Scientist: The site on this DUF2384 domain-containing protein mixes greasy side chains with charged ones. How can a small helical binder cover the first kind while accommodating the second?

The target is: MAIQHKTADKRREMGAAAMRTYPNISHAWGLKESEAALLLGVPDSTYRRWKQAPENARLDANHLERMSLILGIYKALHILLPSKEAADSWLQRANRNPLFAGHTPMERLLNGQVSDLYVVRQHLDATRGGGHA

The starting binder, 67 residues long, is: MSVAEKAVKEIKKNKGKKDPKLLANDIKNEVESEEQAKELRKALKKLSKTATSEEKQVIDDLFFELI

This is the structural model for those sequences.
């Protein structure tokens, strides 16, 4: 049994878990299927196949990085905002913060770069954890 | 009174008299530190559990200004 077999099994388990969760998050955010696929960095047909059979999803390191950032954004919003409705709507509301310049945070995310996910995640983490225990 | 305690009292007292966005902006302008912002967010989260629809509108507008 190769040592790399255990690492591949771990990645497969992470990808399956992610694909059981992410479609629900994308739905809560009001995303079209094509938009959800774009954030994850996969073609629409790939996203549909993985959504239907999460155990068969084969997320590579880049997909898992995007997923980690997406889940972190979701978690941070639900910590920061008082209700599920507010947390699920924040990305779709115009935001005057210079990072968004009056556009929605979702517009920034839908540029499709991993750096856009990182910037939004870092902003929320800083707001959540800036100087508090 | 803290900024957070003052804000909660002002939101409860308003009863639709002041425009929600204006009240939210006035309250935001009293926040001078991240510690005050953290305390305010915590207090608003607690208030939102029992808030009227008018109060929720102010709370939502204020949260979106703080984040």
């Amino acid at each position: 049994m190769a040592i790399q077999h255990k690492t591949a099994d771990k990645r497969r388990e992470m990808g399956a878990a992610a694909m059981r969760t992410y479609p629900n998050i994308s739905h809560a955010w009001g995303l079209k299927e094509s938009e959800a696929a774009l954030l994850l960095g996969v073609p629409d047909s790939t996203y549909r196949r993985w959504k239907q059979a999460p155990e068969n999803a084969r997320l590579d390191a880049n997909h898992l990085e995007r997923m980690s950032l997406i889940l972190g954004i979701y978690k941070a919003l639900h910590i920061l905002l008082p209700s599920k409705e507010a947390a699920d709507s924040w990305l779709q509301r115009a935001n005057r913060n210079p990072l968004f310049a009056g556009h929605t945070p979702m517009e920034r995310l839908l540029n499709g770069q991993v750096s856009d996910l990182y910037v939004v995640r870092q902003h929320l983490d800083a707001t959540r954890g800036g100087g508090h225990a | 009174m803290s900024v957070a305690e003052k804000a909660v009292k002002e939101i409860k007292k308003n009863k639709g008299k002041k425009d929600p966005k204006l009240l939210a902006n006035d309250i935001k302008n009293e926040v001078e530190s991240e510690e005050q912002a953290k305390e305010l967010r915590k207090a608003l989260k607690k208030l939102s559990k029992t808030a009227t629809s008018e109060e929720k509108q102010v709370i939502d507008d204020l949260f979106f200004e703080l984040i």

Colleague: We can follow changes to the binder trial by trial. All structures and binding effects here are computed, not measured.

Scientist: Is arginine in place of Glu65 an upgrade over the starting binder?

Colleague: No, it's a predicted downgrade. Glu65, on the binder's fourth helix, forms a salt bridge with the target's Arg96. Reversing the charge presumably brings repulsion, and the binder's placement becomes uncertain.

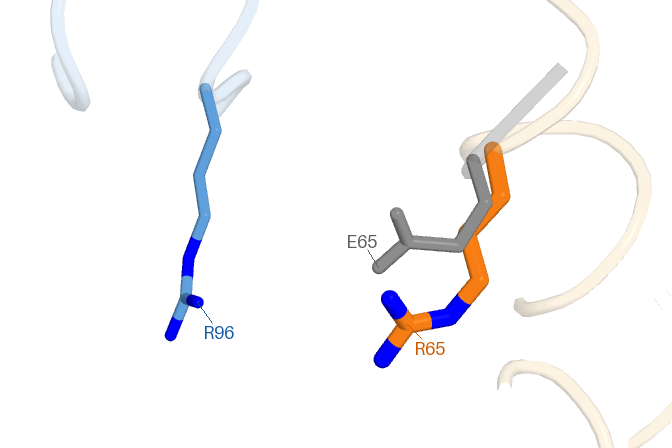
Arginine in place of Glu65 near Arg96, with the old side chain gray, the new orange and target residues blue. In every panel, a dashed line is a polar contact in that particular model; the text counts only contacts that most of the models share.

Scientist: Does the binder gain or lose affinity with aspartate in place of Glu34, tyrosine in place of Phe63, lysine in place of Glu65 and leucine in place of Ile67?

Colleague: It loses predicted affinity, and no reliable arrangement emerges. Originally, Glu34 grazes the target's Thr127, Phe63 rests on its Leu81 and Pro82, and Ile67 covers its Leu80, Leu81 and Trp90. Another charge reversal at 65 is suspect, but blame can't be assigned.

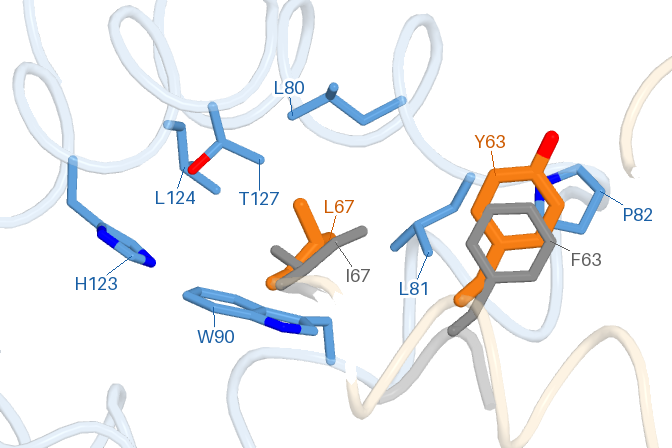
Leucine in place of Ile67 and tyrosine in place of Phe63, with target Leu80, Leu81, Pro82 and Trp90.

Scientist: If the binder acquires histidine in place of Ser48, which way would binding move?

Colleague: Sharply upward, the prediction says. Serine, on the third helix, hardly reaches the target's Pro82, whereas histidine lies against it, probably offering proline a broader nonpolar contact. This becomes the best design so far.

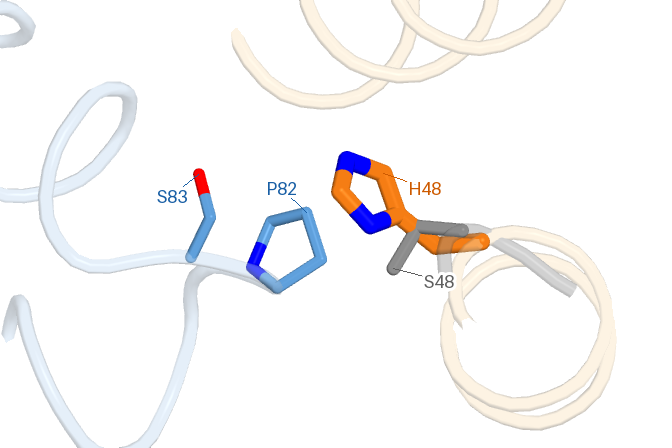
Histidine in place of Ser48, with target Pro82 and Ser83.

Scientist: What's your estimate for histidine in place of Asn25, glutamate in place of His48, leucine in place of Phe63 and glutamine in place of Ile67?

Colleague: They weaken binding greatly, by this estimate, leaving the docking uncertain. Asn25's hydrogen bond to the target's Arg96 is at stake, along with packing around its Leu81 and Pro82. Losing two rings and making Ile67 polar plausibly hurts, though no change is isolated.

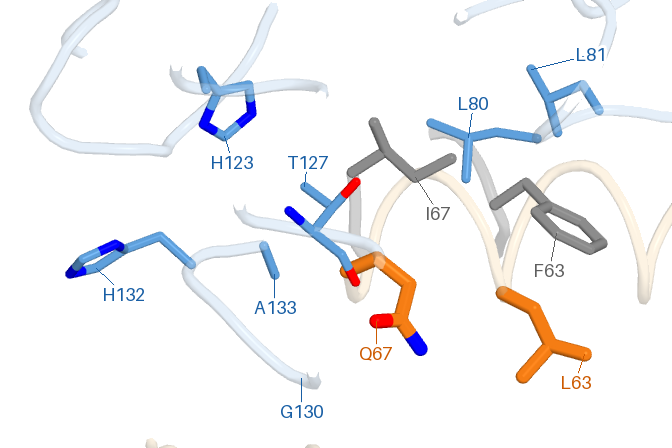
Glutamine in place of Ile67 and leucine in place of Phe63, with target Leu80, Leu81 and His123.

Scientist: Say whether binding rises with asparagine in place of Arg41, tyrosine in place of Ile59, methionine in place of Phe63 and tyrosine in place of Phe64.

Colleague: It doesn't; predicted binding falls steeply. Beforehand, Arg41 hydrogen-bonds to the target's Thr127 backbone, Ile59 brushes its Pro82, and the phenylalanines cover its Leu81, Pro82, Ala86, Trp90 and Arg93. The variant has no dependable placement, so the cause stays open.

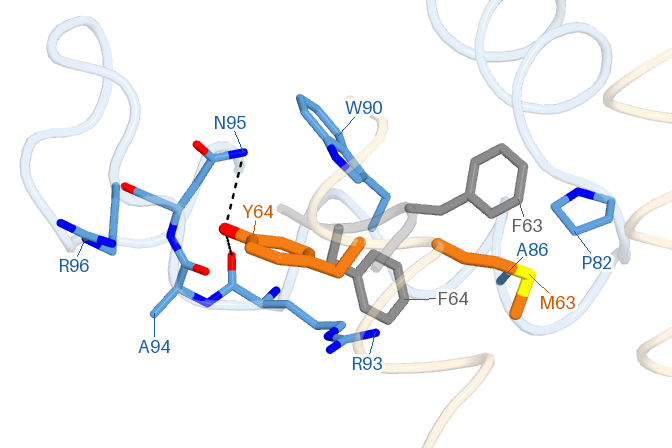
Tyrosine in place of Phe64 and methionine in place of Phe63, with target Pro82, Ala86, Trp90 and Arg93.

Scientist: Is arginine in place of Asn25 an upgrade over the best design so far?

Colleague: Yes, it's a predicted upgrade, and it carries forward. This second-helix position trades a hydrogen bond to the target's Arg96 for packing against it. Arginines can stack, and Glu65 may offset the repulsion, but with like charges so close, the contacts hardly explain the gain.

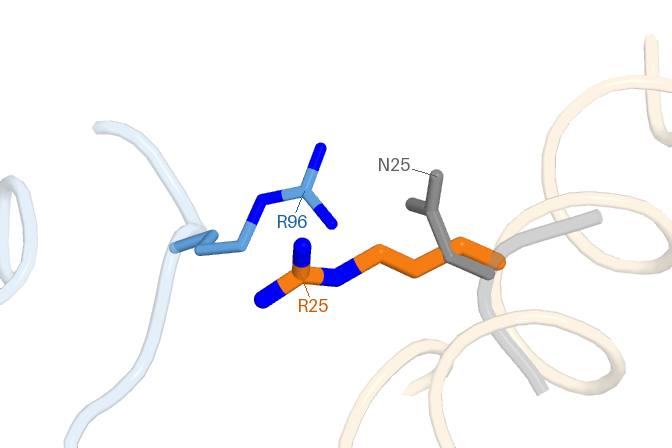
Arginine in place of Asn25, with target Arg96.

Scientist: Tell me whether lysine in place of Asp60 gains or loses affinity.

Colleague: It gains predicted affinity, and is kept. Aspartate sits against the target's Ala86; lysine reaches its Glu85, packing there and forming a salt bridge. Opposite charge likely suits this spot. The binder's Lys21 and Phe64 also pick up contacts with the target's Arg93 and Ser89, respectively.

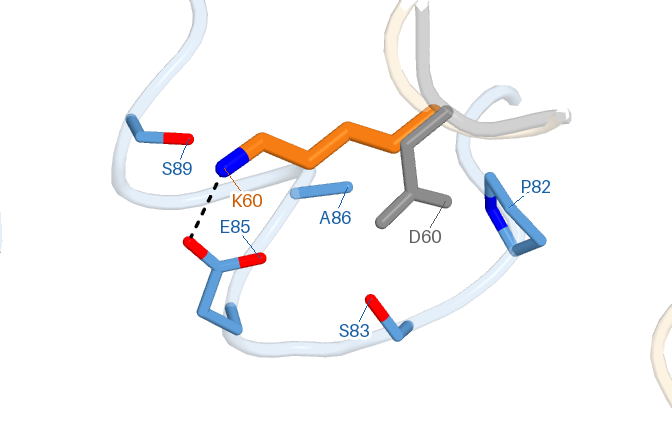
Lysine in place of Asp60, with target Glu85, Ala86 and Ser89.

Scientist: Suppose the best design so far takes valine in place of Phe63. Where would binding go?

Colleague: Far downward, by prediction. Valine still touches the target's Leu81 and Pro82, but the new Lys21 and Phe64 contacts vanish. Perhaps the larger ring helps seat the whole binder.

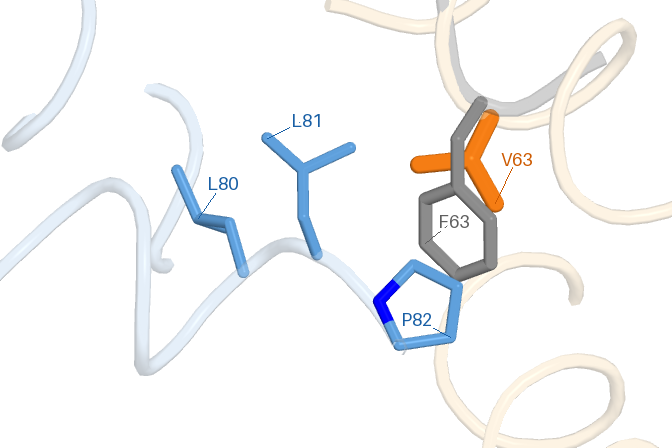
Valine in place of Phe63, with target Leu80, Leu81 and Pro82.

Scientist: Would you estimate that isoleucine in place of Arg41 strengthens, weakens or preserves binding?

Colleague: Weakens, by this estimate. Arginine reaches from the third helix to hydrogen-bond with the target's Thr127 backbone. Shorter, branched isoleucine only skims that residue, apparently giving up the bond for little in return.

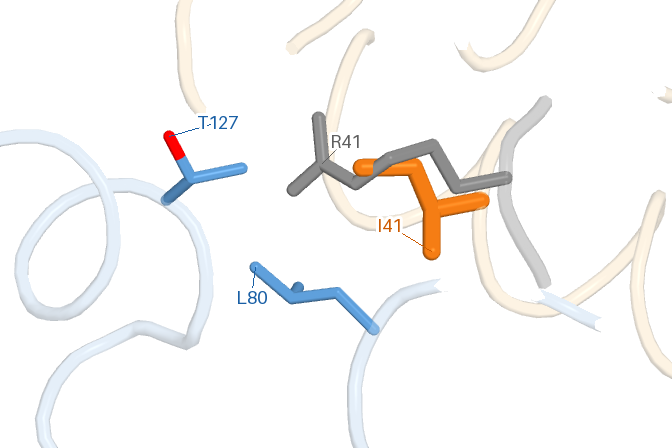
Isoleucine in place of Arg41, with target Leu80 and Thr127.

Scientist: Say whether phenylalanine in place of Glu65 raises binding.

Colleague: It doesn't; it lowers modelled binding greatly. The bridge to the target's Arg96 goes, and the ring finds no lasting partner. The binder's Arg25 stops packing on Arg96, and the Lys21 and Phe64 contacts slip again, suggesting the acid supports its neighbours.

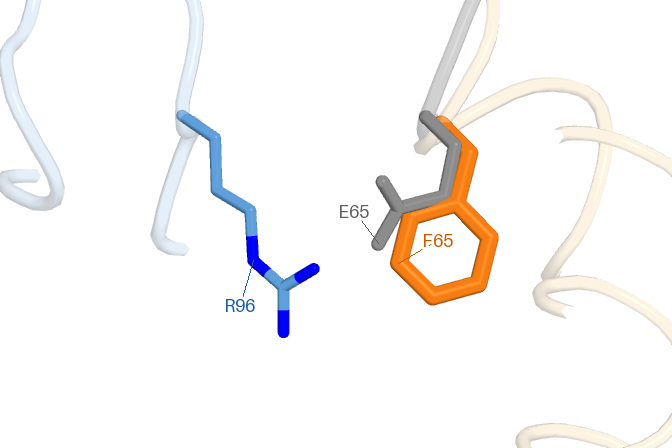
Phenylalanine in place of Glu65, with target Arg96.

Scientist: Is arginine in place of Lys38 an upgrade?

Colleague: No, it's a sideways move in the predictions, so Lys38 stays. Lysine brushes the target's Gly129, while arginine packs on its Gly130 and hydrogen-bonds to that backbone. This glycine-rich tail may be too flexible to reward the contact.

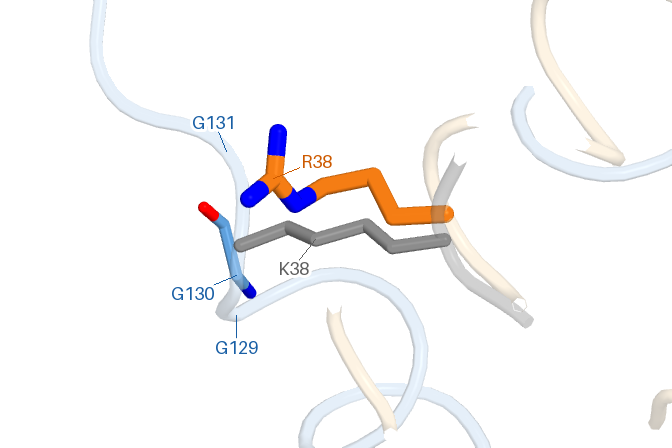
Arginine in place of Lys38, with target Gly129, Gly130 and Gly131.

Scientist: Is affinity gained or lost with tyrosine in place of Lys45, arginine in place of His48, isoleucine in place of Lys60 and glutamate in place of Asp61?

Colleague: Lost, as predicted here. Tyr45 keeps lysine's hydrogen bond to the target's Ile79 backbone and adds one to its Leu80. Positions 45, 48 and 60 all pack on the target's Pro82, and 61 still bridges to its Arg93. But Ile60 abandons the target's Glu85, a plausible though unproven cause.

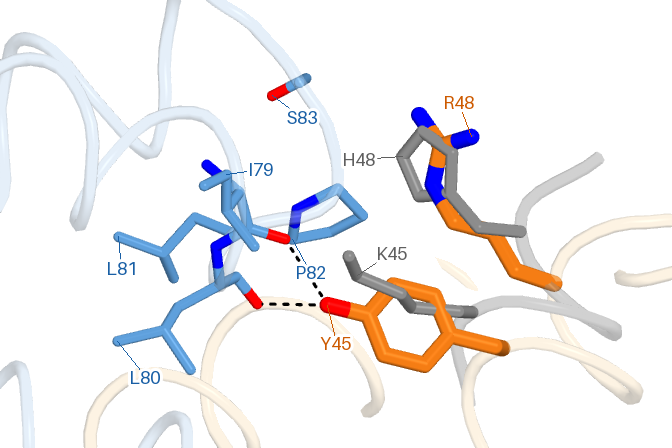
Tyrosine in place of Lys45 and arginine in place of His48, with target Ile79, Leu80 and Pro82.

Scientist: With aspartate in place of Glu65, which direction would binding move?

Colleague: Downward, the prediction says. The charge remains, yet the bridge to the target's Arg96 gives way to a glancing contact with its Arg93. Aspartate is one carbon shorter, so reach seems to matter too.

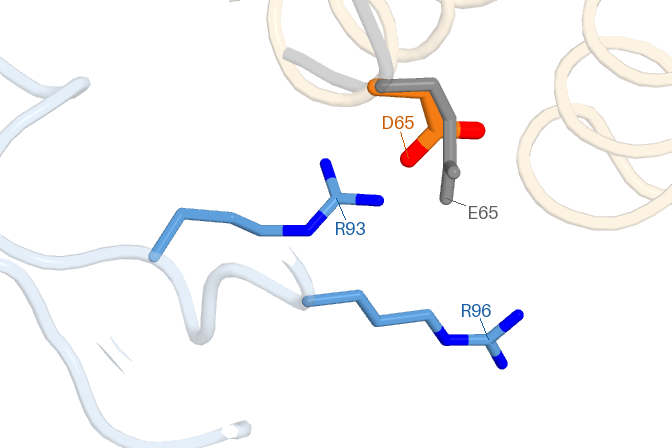
Aspartate in place of Glu65, with target Arg93 and Arg96.

Scientist: What's your estimate for serine in place of Lys13, glutamate in place of Lys21, lysine in place of Ala37 and methionine in place of Arg41?

Colleague: They strengthen binding, by this estimate, and all carry forward. Position 21 swaps a like-charge encounter with the target's Arg93 for a salt bridge. Met41 packs on the target's Thr127 instead of hydrogen-bonding, Lys37 newly grazes it, and position 13 makes no steady contact either way. The bridge is an appealing explanation, but credit belongs to the group.

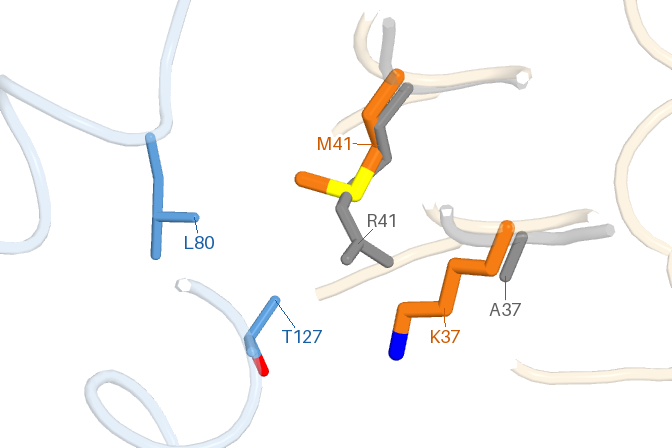
Methionine in place of Arg41 and lysine in place of Ala37, with target Leu80 and Thr127.

Scientist: Does leucine in place of Phe64 raise binding?

Colleague: It doesn't; predicted binding is about flat, so Phe64 stays. Phenylalanine spans the target's Leu81, Ala86, Ser89, Trp90 and Arg93; leucine touches just Arg93 and Asn95, and the binder's Glu21 loses its bridge. New contacts may compensate: Lys45 packs on the target's Pro82, and Lys60 makes a backbone hydrogen bond with its Arg93, despite their like charges.

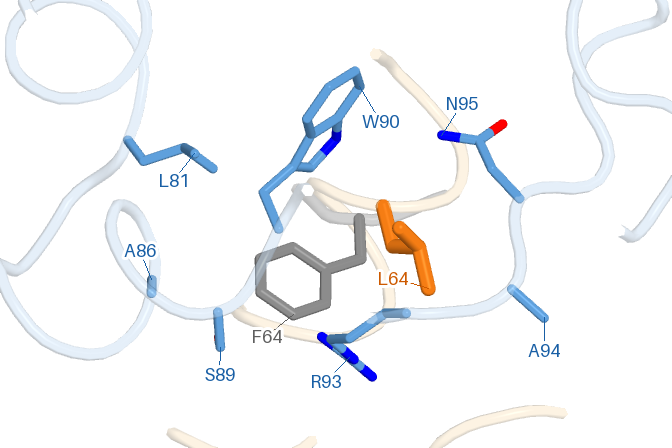
Leucine in place of Phe64, with target Leu81, Trp90, Arg93 and Asn95.

Scientist: Is serine in place of Phe63 an upgrade over the best design so far?

Colleague: No, it's a predicted downgrade. Serine scarcely meets the target's Leu81 and Pro82. The binder's Met41, Lys45 and Ile59 add packing nearby, but seemingly can't replace the ring.

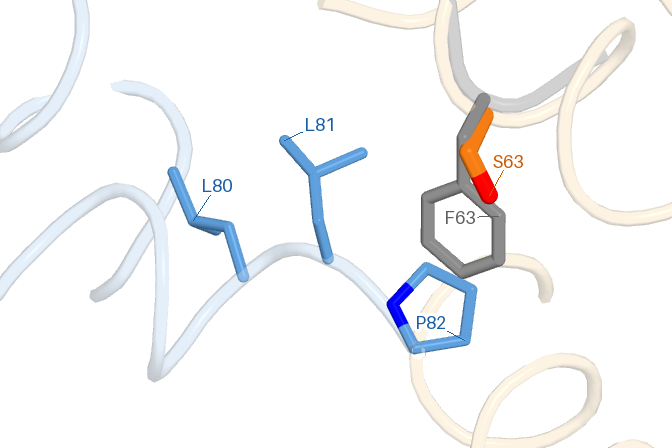
Serine in place of Phe63, with target Leu80, Leu81 and Pro82.

Scientist: Which design comes out best overall?

Colleague: The one carrying Ser13, Glu21, Arg25, Lys37, Met41, His48 and Lys60. Its interface is confidently modelled, and its predicted binding far exceeds the starting binder's.

Its sequence is: MSVAEKAVKEIKSNKGKKDPELLARDIKNEVESEEQKKELMKALKKLHKTATSEEKQVIKDLFFELI

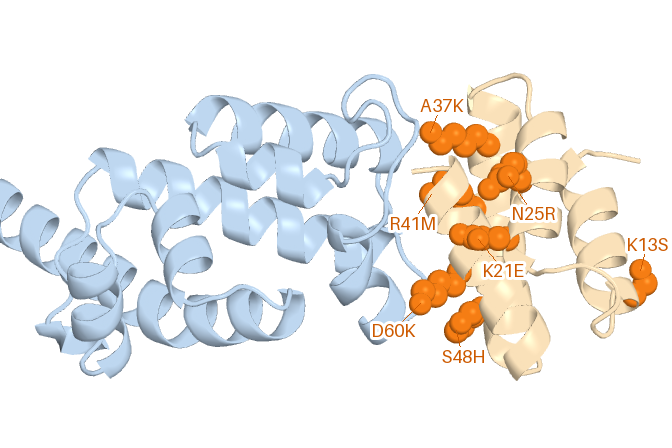
The final complex, with the target pale blue, the binder pale orange and side chains differing from the start as orange spheres.

Scientist: So what does this target want from a binder?

Colleague: The predictions favor rings around its Leu81 and Pro82, supplied by the binder's Phe63 and His48. Hydrophobic Phe64 and Ile67 extend that cover to the target's Trp90, though leucine is tolerated at 64 and Ile67 is never changed alone. Lys45 hydrogen-bonds to the neighbouring target backbone, and long side chains at 41 reach the target's Thr127.

Around that core, they favor matched charges: Lys60 for the target's Glu85, Glu21 and Asp61 for its Arg93, and Glu65 for its Arg96, with Arg25 a like-charged exception alongside. They disfavor small side chains at 63, isoleucine at 41, and shortening, neutralizing or reversing the acid at 65.